Designing an antibody against an acidic face of TsaE

A protein surface rich in glutamate poses a chemical problem. Carboxylates are well solvated, so a binder that covers them must replace the water it displaces with suitable partners, while also fitting the nonpolar groups between them. Our example is TsaE, a tRNA threonylcarbamoyladenosine biosynthesis protein from Bacteroidota, where the site combines acidic helices with hydrophobic strand residues. Every structure and binding effect here is a computed prediction, not a measurement, and may be mistaken.

The target sequence: MDTLKAKMIMSDILHRHISKSPDDLHFLCSWIEGQPAGQIWCCVGPVGAGKTSMVKQFIRQYGANPEVNSPTYSLWHQYPMKNGHVCHHLDLYRLQSLEEFIELDFFESLENEDVCFIEWPELIETYLEQEMIPFSIIQIEEDQSQREFRILKGITV

The starting antibody Fv: VH: QVQLVESGGGVVQPGRSLRLSCAASGFTIDDYSMHWVRQAPGKGLEWVAVIKRFFYTNYYADSVKGRFTISRDNSKNTLYLQMNSLRAEDTAVYYCARYGVVAGGKIVGFDIWGQGTMVTVSS VL: DIQMTQSPSTLSASVGDRVTITCRASQSVKKYVAWYQQKPGKAPKLLIYKAKKLQSGVPLRFSGSGSGTEFTLTISSLQPDDFATYYCQQQLLTYTFGQGTKVEIK

Backbone model:
């Protein structure tokens, strides 16, 4: 089994952010909010790399009521945003089957300017391709005392 | 103009290793999910492995998991299949195939195949 | 893995016949089924994708239908070039092929 996540060549990187602590994430989240509305962000990295911390920081900055209470047993959370749209946070780590995901009708439930963060998107890659779902990739690498967030292209319109 | 060409097949003894290559021309393999599919003499098609386009997660058929490794070298525009601990049941023609998704065109399937390379595992 | 079961395994037919091949998935694969034609000594050729969409260059006598667990490939009027083996493939999870249907001259 090859557990090495893909090494991206530097020319494929759209944006790069270095974080030394979770409190450094507000600049990354501001950059994310500055992107065109309706983005789907596929977040990849090892357990504990900072995927969930980034999403929580985004919700703290832009959520209308940014309380995050319990999602370790639920894979899809929705957060009303100050701008009137919804932030969707999908954590597929414990997804049992692709059929379970398809039955959510997740992409059918999105409004045009909603933002989505999908953790552990690997199982649904074929579905994203089949349905031509536009997305971008947030790849997180951990090096000693800091984390690198790389933004990469996925499917574009 | 678009072409896949497999090479590296041959006759090997059980337990040995072999590496197959699949050279692509007319397109960039990094833009596609790339697959290996095999067909034993007189038998049907069996999917073997994929290297995915975006998340670089490789998947394998249960029959080859732990023994085979799919990889690619984008600088050579070439797909590989490293086959270790070969068994008689691995005897087959091995095809590489492109999983085509065309923006606006909406093709979703194995649209380009190579001609295949024969692997025979016998003592 | 999702199992794909084709029926029949072998089919004898004459030129001009309407030919129907069925494929059953062990669980729903929605519309994500492809059909391939293979002639002896050749690589497979894509005919149909997403259950019913015709690949460019494939004659209109070929059509596909179905969703969920049941899928059908139809050749409306069999031609000499159509004697071959046909495979269904699910493309939702692990890309499993059916075992094949050989269409032979009667």
């Amino acid at each position: 089994m090859d557990t090495l996540k893909a090494k991206m060549i530097m020319s494929d990187i759209l944006h790069r952010h270095i974080s030394k602590s979770p409190d450094d994430l507000h600049f990354l989240c501001s950059w994310i909010e500055g992107q065109p509305a309706g983005q789907i962000w596929c977040c990849v990295g090892p357990v504990g790399a900072g995927k969930t911390s980034m999403v929580k920081q985004f919700i703290r900055q832009y959520g209308a009521n940014p309380e995050v209470n319990s999602p370790t047993y639920s894979l899809w959370h929705q957060y009303p945003m100050k701008n009137g749209h919804v932030c969707h946070h999908l954590d597929l780590y414990r997804l049992q089957s692709l059929e379970e995901f398809i039955e959510l009708d997740f992409f059918e439930s999105l409004e045009n300017e909603d933002v989505c963060f999908i953790e552990w998107p690997e199982l649904i890659e074929t579905y994203l391709e089949q349905e031509m779902i536009p997305f971008s990739i947030i790849q997180i690498e951990e090096d000693q005392s800091q984390r690198e967030f790389r933004i990469l292209k996925g499917i574009t319109v | 103009q678009v072409q896949l060409v497999e090479s590296g097949g041959g006759v090997v003894q059980p337990g040995r290793s072999l590496r197959l290559s699949c050279a692509a021309s007319g397109f960039t393999i990094d833009d596609y999910s790339m697959h290996w599919v095999r067909q034993a003499p007189g038998k049907g098609l069996e999917w073997v492995a994929v290297i995915k386009r975006f998340f670089y997660t490789n998947y394998y058929a249960d029959s080859v998991k732990g023994r085979f490794t799919i990889s690619r070298d984008n600088s050579k525009n070439t797909l590989y299949l490293q086959m270790n601990s070969l068994r008689a049941e691995d005897t087959a023609v091995y095809y590489c195939a492109r999983y085509g998704v065309v923006a606006g065109g909406k093709i979703v399937g194995f649209d380009i195949w190579g001609q295949g390379t024969m692997v025979t595992v016998s003592s | 893995d999702i199992q794909m079961t084709q029926s029949p395994s072998t089919l004898s037919a004459s030129v001009g016949d309407r030919v129907t091949i069925t494929c059953r998935a062990s669980q729903s694969v929605k519309k994500y089924v492809a059909w391939y034609q293979q002639k002896p000594g050749k690589a497979p050729k894509l005919l149909i994708y997403k259950a019913k969409k015709l690949q460019s260059g494939v004659p209109l006598r070929f059509s596909g239908s179905g969703s969920g667990t049941e899928f059908t490939l139809t050749i409306s009027s069999l031609q000499p070039d159509d004697f071959a083996t046909y495979y269904c493939q699910q493309q939702l999870l692990t890309y499993t092929f059916g075992q094949g249907t050989k269409v032979e001259i009667k």

Numbering runs sequentially along each chain and follows no antibody scheme. Binder residues are labelled heavy or light, and all others belong to the target. In the starting model, heavy CDR-H2 lies across target E125 and the neighbouring strands, while the light chain meets target L98, I102, Q130 and E131. Each mutant is compared with the parent sequence, meaning the best design so far.

Mutant 1. Following heavy K52N, the complex is predicted to show impaired binding. In the parent, this CDR-H2 lysine lies against target E125, hydrogen bonds to T126 and forms a salt bridge with E129. Asparagine, shorter and neutral, keeps only the contact with E125. Heavy R53 takes over the salt bridge and heavy T57 gains a hydrogen bond to E125, but heavy S33 loses its bond to E129. The rearrangement apparently cannot replace a well-placed lysine, and the parent stays.

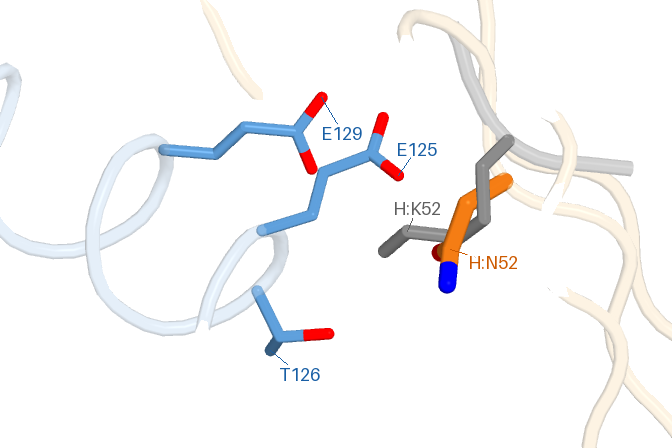
Heavy K52N beside target E125, T126 and E129, with the old side chain gray, the new one orange and target residues blue. These views use one predicted model apiece and draw its polar contacts as dashes; only those that persist from model to model count as bonds in the text.

Mutant 2. Modelling heavy Y59S with light Y32G suggests poorer binding. Heavy Y59, in CDR-H2, only grazes target E122 and L123, and serine makes no lasting contact. Light Y32, in CDR-L1, rests against Q130 and E131 and hydrogen bonds to the latter, whereas glycine merely brushes Q130. The pose shifts, and the salt bridges from heavy K52 to E129 and light K31 to E131 disappear. Removing the light-chain ring is the likelier cause, although the pair does not separate the two.

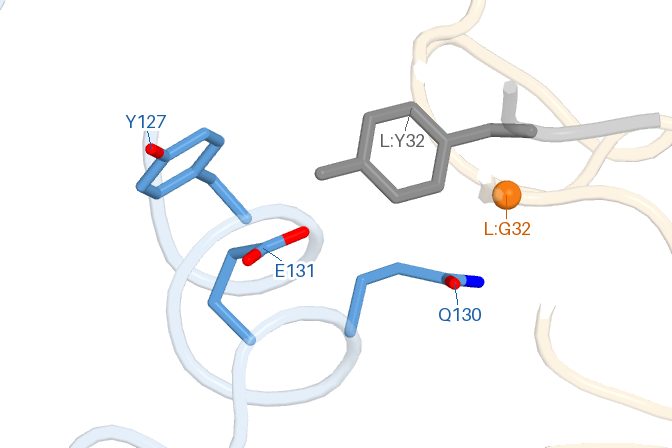
Light Y32G with target Y127, Q130 and E131.

Mutant 3. The substitution heavy R53Y is computed to destabilize binding. This CDR-H2 arginine makes a backbone hydrogen bond with target E125, and tyrosine is left at the fringe of that residue. A side chain can affect a backbone bond indirectly, so the ring may alter how the loop sits. Losing a positive charge near acidic residues may also contribute.

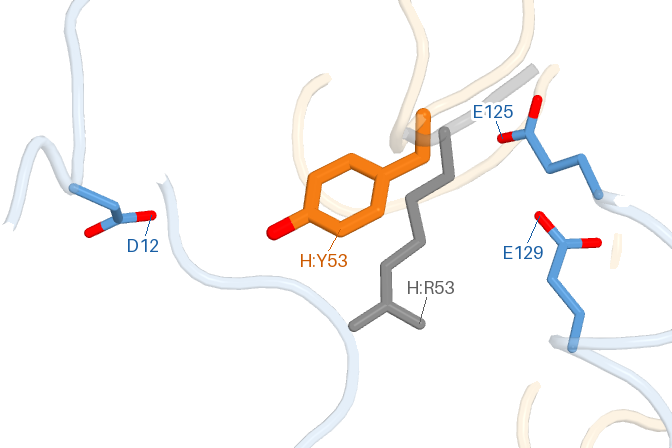
Heavy R53Y with target D12, E125 and E129.

Mutant 4. The binder bearing heavy K52S and light Q91N is predicted to fall far below the parent. Serine hydrogen bonds to target E125 but gives up the links to T126 and E129. In CDR-L3, asparagine retains the backbone bond to Q130 and adds another hydrogen bond to it, while light K30 loses contact with I102. New hydrogen bonds evidently do not guarantee a better interface. The missing lysine plausibly matters, but the size of the drop cannot be assigned to either substitution.

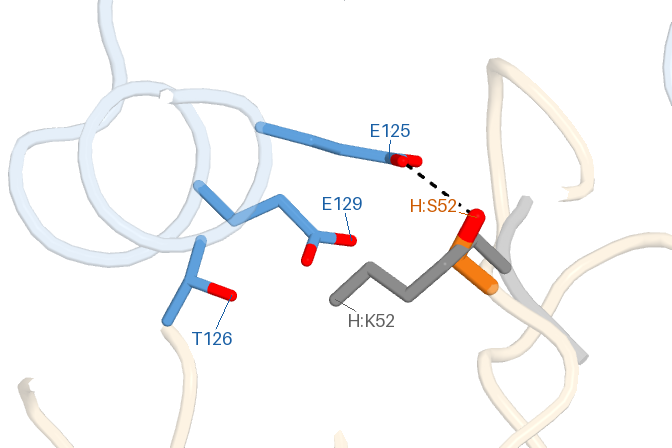
Heavy K52S with target E125, T126 and E129.

Mutant 5. Following heavy F54L and heavy Y56R, both in CDR-H2, predicted binding is about unchanged. Leucine preserves the backbone bond to target E125 and most of the phenylalanine's packing, including F135, G154 and I155, while exchanging I137 for E129. Arginine gives up the tyrosine's contact with A6 and only skims D2 and M8. Nearby, heavy R53 trades its backbone bond for a salt bridge with E129. Position 54 seems to accept an aliphatic hydrophobe, at least in this pairing, but without a gain the parent is retained.

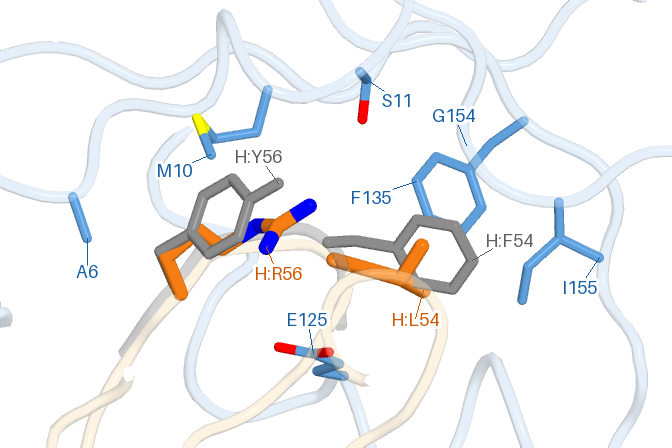
Heavy F54L and Y56R with target A6, M10, S11, E125, F135, G154 and I155.

Mutant 6. Calculations on light Y32H with light L92I point to weaker binding. Histidine hydrogen bonds to both target Q130 and E131, but its smaller ring no longer packs against E131. In CDR-L3, isoleucine touches L98 and I102 just as leucine does. Reduced ring coverage or an awkward fit of the β-branched isoleucine could be responsible, and the contacts do not decide between them.

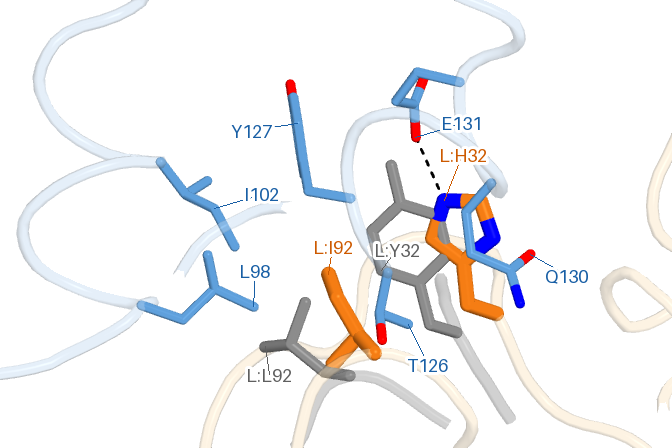
Light Y32H and L92I with target L98, I102, T126, Y127, Q130 and E131.

Mutant 7. For heavy K52G, the predicted effect on binding is destabilizing. With no side chain, the position scarcely reaches target E125 and loses T126 and E129 entirely. Light K31 also loses its salt bridge with E131. Heavy R53 again pairs with E129 without rescuing the mutant, which suggests that the placement of the charge matters as well as its presence.

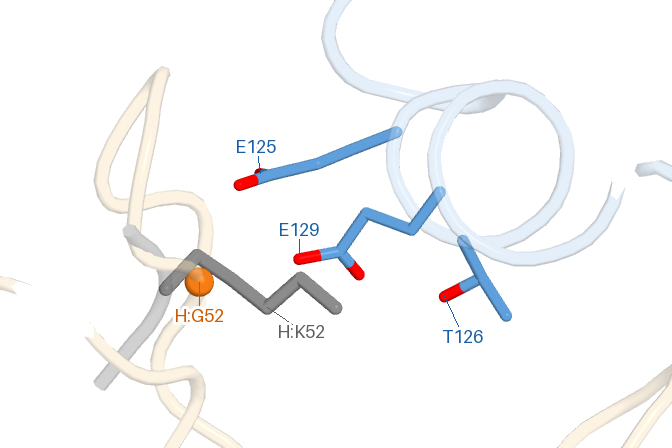
Heavy K52G with target E125, T126 and E129.

Mutant 8. The binder carrying heavy K52R and heavy V108P is expected to underperform the parent. Arginine keeps the contact with target E125 and the hydrogen bond to T126, yet forms no salt bridge with E129. Proline in CDR-H3 lies against Q130 as valine does, though it may constrain the loop. Its contribution is unresolved, but every replacement at position 52 loses the same salt bridge, consistent with a need for lysine's particular reach and shape.

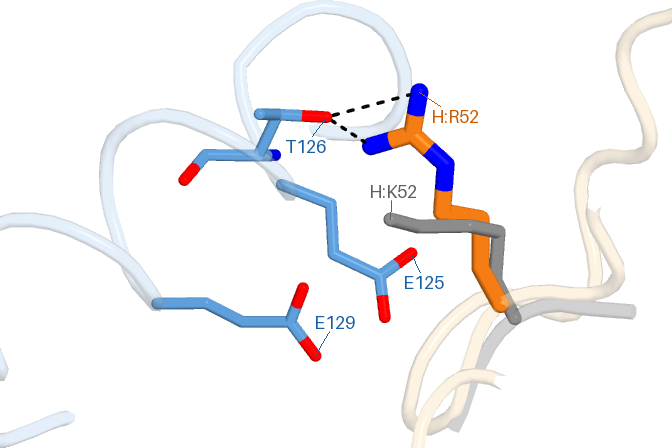
Heavy K52R with target E125, T126 and E129.

Mutant 9. Following heavy R53K and heavy F55W, predicted binding is severely impaired. No reliable pose emerges, so the new contacts cannot be described. In the parent, heavy R53 makes its backbone bond with target E125, and heavy F55 of CDR-H2 nestles among C42, V44, P121, E122, E125, L128, F135 and I137. Tryptophan may be too large for this mostly hydrophobic pocket, although the lysine could share the blame.

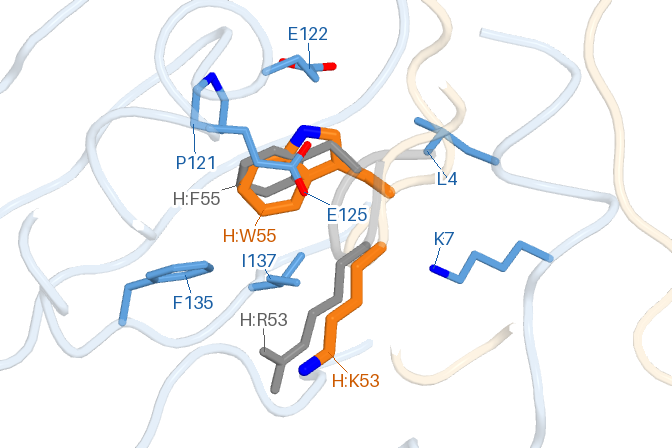
Heavy F55W and R53K with target L4, K7, P121, E122, E125, F135 and I137.

Mutant 10. Modelling heavy V108T with light Y95I indicates poorer binding. Threonine resembles valine in shape but is more polar, and it does not maintain the packing against target Q130. In CDR-L3, isoleucine has no hydroxyl and loses the tyrosine's hydrogen bond to T126. Heavy S33 and light K30 also let go of E129 and I102, respectively, while heavy R53 gains a salt bridge with E129. Either substitution could account for the decline.

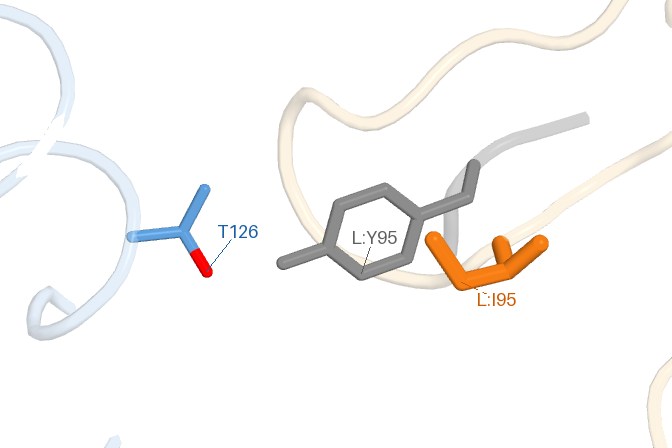
Light Y95I with target T126.

Mutant 11. Heavy K106P together with light K30Y is computed to stabilize binding. In CDR-L1, lysine touches only target I102, whereas tyrosine spreads over E99, I102 and E103 and hydrogen bonds to E103. A ring with a polar tip suits a helix that mixes hydrophobic and acidic groups. In CDR-H3, heavy K106 has no persistent contact and proline just grazes M132, which heavy V101 now leaves. The tyrosine offers the clearer explanation, but proline might help by stiffening its loop. Both substitutions enter the parent sequence.

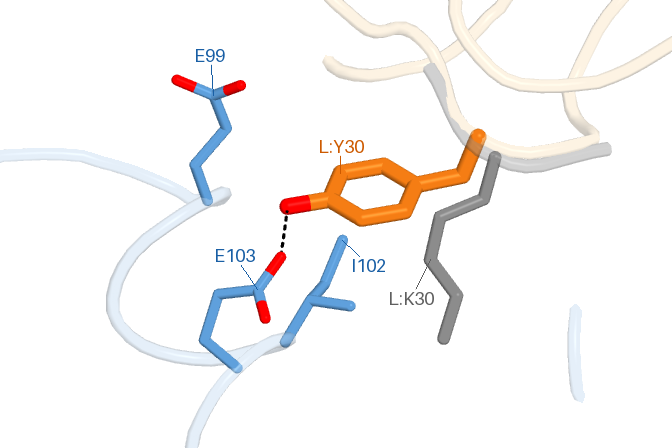
Light K30Y with target E99, I102 and E103.

Mutant 12. The binder bearing heavy V101S is predicted to perform much like the new parent. This CDR-H3 valine no longer holds a contact with the target, and serine makes none either. A change of polarity here seems to matter little, and valine is kept.

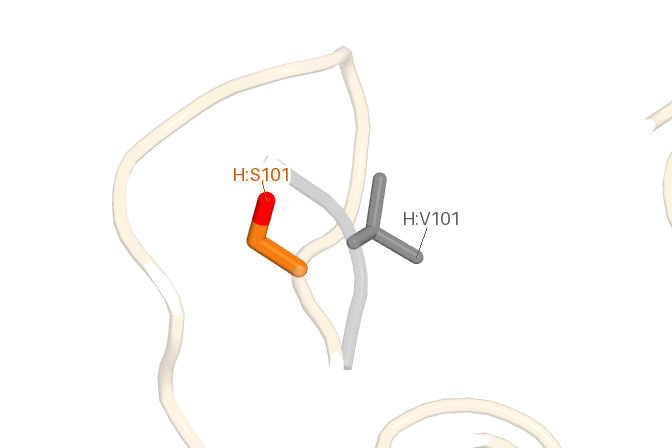
Heavy V101S, with no target residue near enough to be drawn.

Mutant 13. Following heavy N58K, the complex shows improved binding in the prediction. Neither side chain at this CDR-H2 position makes a sustained contact with the target, so direct contacts do not explain the gain. Longer-range attraction to the acidic surface is one possibility. The lysine is carried into the parent sequence.

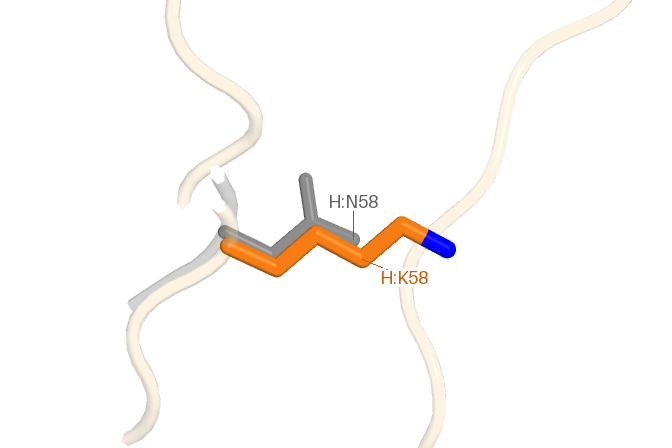
Heavy N58K, with no target residue within drawing range.

Mutant 14. Calculations on heavy R53Y with heavy A103P suggest poorer binding. Tyrosine again loses the backbone bond with target E125 and only brushes K7 and E125. Position 103, in CDR-H3, stays clear of the target as alanine or proline. Heavy F54, heavy F55 and light L92 gain contacts, but hydrogen bonds from heavy F55 to E125 and light Y30 to E103 are lost. The result agrees with mutant 3, so the tyrosine is a reasonable suspect.

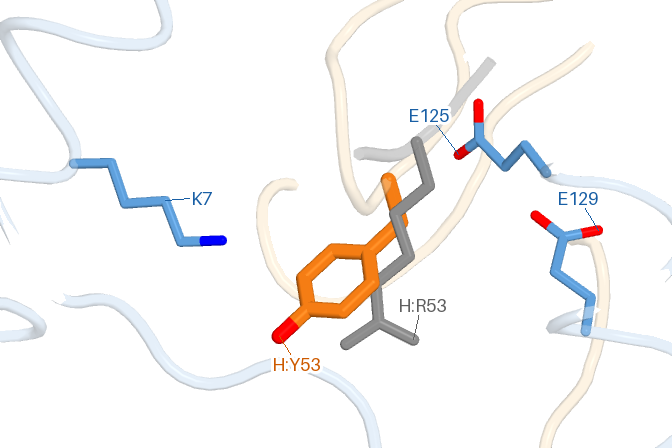
Heavy R53Y with target K7, E125 and E129.

Mutant 15. Heavy Y56G with heavy V101S is predicted to be roughly neutral for binding. In the current parent, neither residue holds a stable contact. Glycine comes marginally close to target T3, serine remains unengaged, and heavy F54 adds packing against E129. Both original side chains appear dispensable, but the mutant offers no advantage and is not adopted.

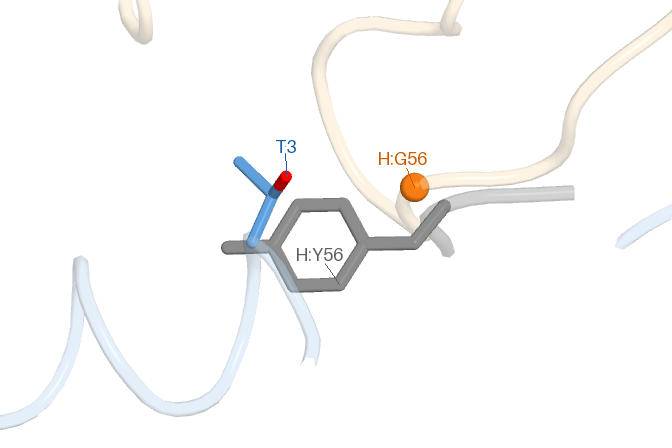
Heavy Y56G with target T3.

The best design is mutant 13, which combines heavy N58K, heavy K106P and light K30Y. It is predicted to bind better than the starting antibody, and its interface is modelled with confidence.

Its sequence: VH: QVQLVESGGGVVQPGRSLRLSCAASGFTIDDYSMHWVRQAPGKGLEWVAVIKRFFYTKYYADSVKGRFTISRDNSKNTLYLQMNSLRAEDTAVYYCARYGVVAGGPIVGFDIWGQGTMVTVSS VL: DIQMTQSPSTLSASVGDRVTITCRASQSVYKYVAWYQQKPGKAPKLLIYKAKKLQSGVPLRFSGSGSGTEFTLTISSLQPDDFATYYCQQQLLTYTFGQGTKVEIK

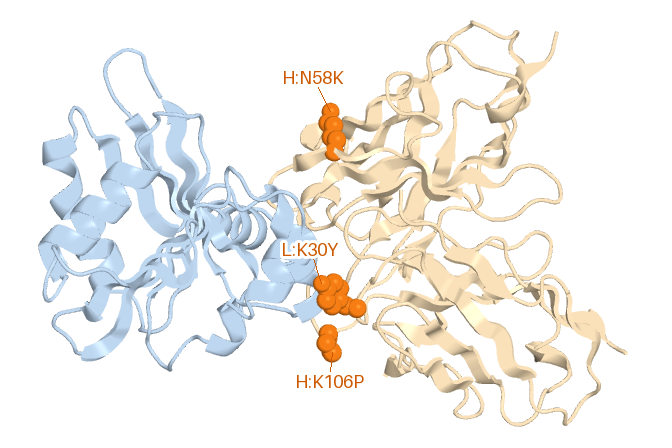
The final complex, with the target pale blue, the binder pale orange and side chains that differ from the start as orange spheres.

What does this target want from a binder? The predictions favor a hydrophobic anchor flanked by precisely placed polar groups. In the heavy chain, that means phenylalanine at 55 in the pocket around target V44, F135 and I137, a sizeable hydrophobe at 54, lysine at 52 to engage T126 and E129, and arginine at 53 beside E125. Lysine is also favored at heavy 58, despite making no steady contact. In the light chain, they favor tyrosines at 30 and 32, whose rings cover helical surface while hydrogen bonding to target E103 and E131. Light K31 pairs with E131, light L92 meets L98, and light Q91, heavy Y99 and heavy V108 gather around Q130. Heavy 56 and 101 appear tolerant.

The predictions argue against replacing heavy K52 or putting tyrosine at heavy 53. With less certainty, because the substitutions come in pairs, they also disfavor enlarging heavy F55, shrinking light Y32 and removing the hydroxyl-bearing ring of light Y95.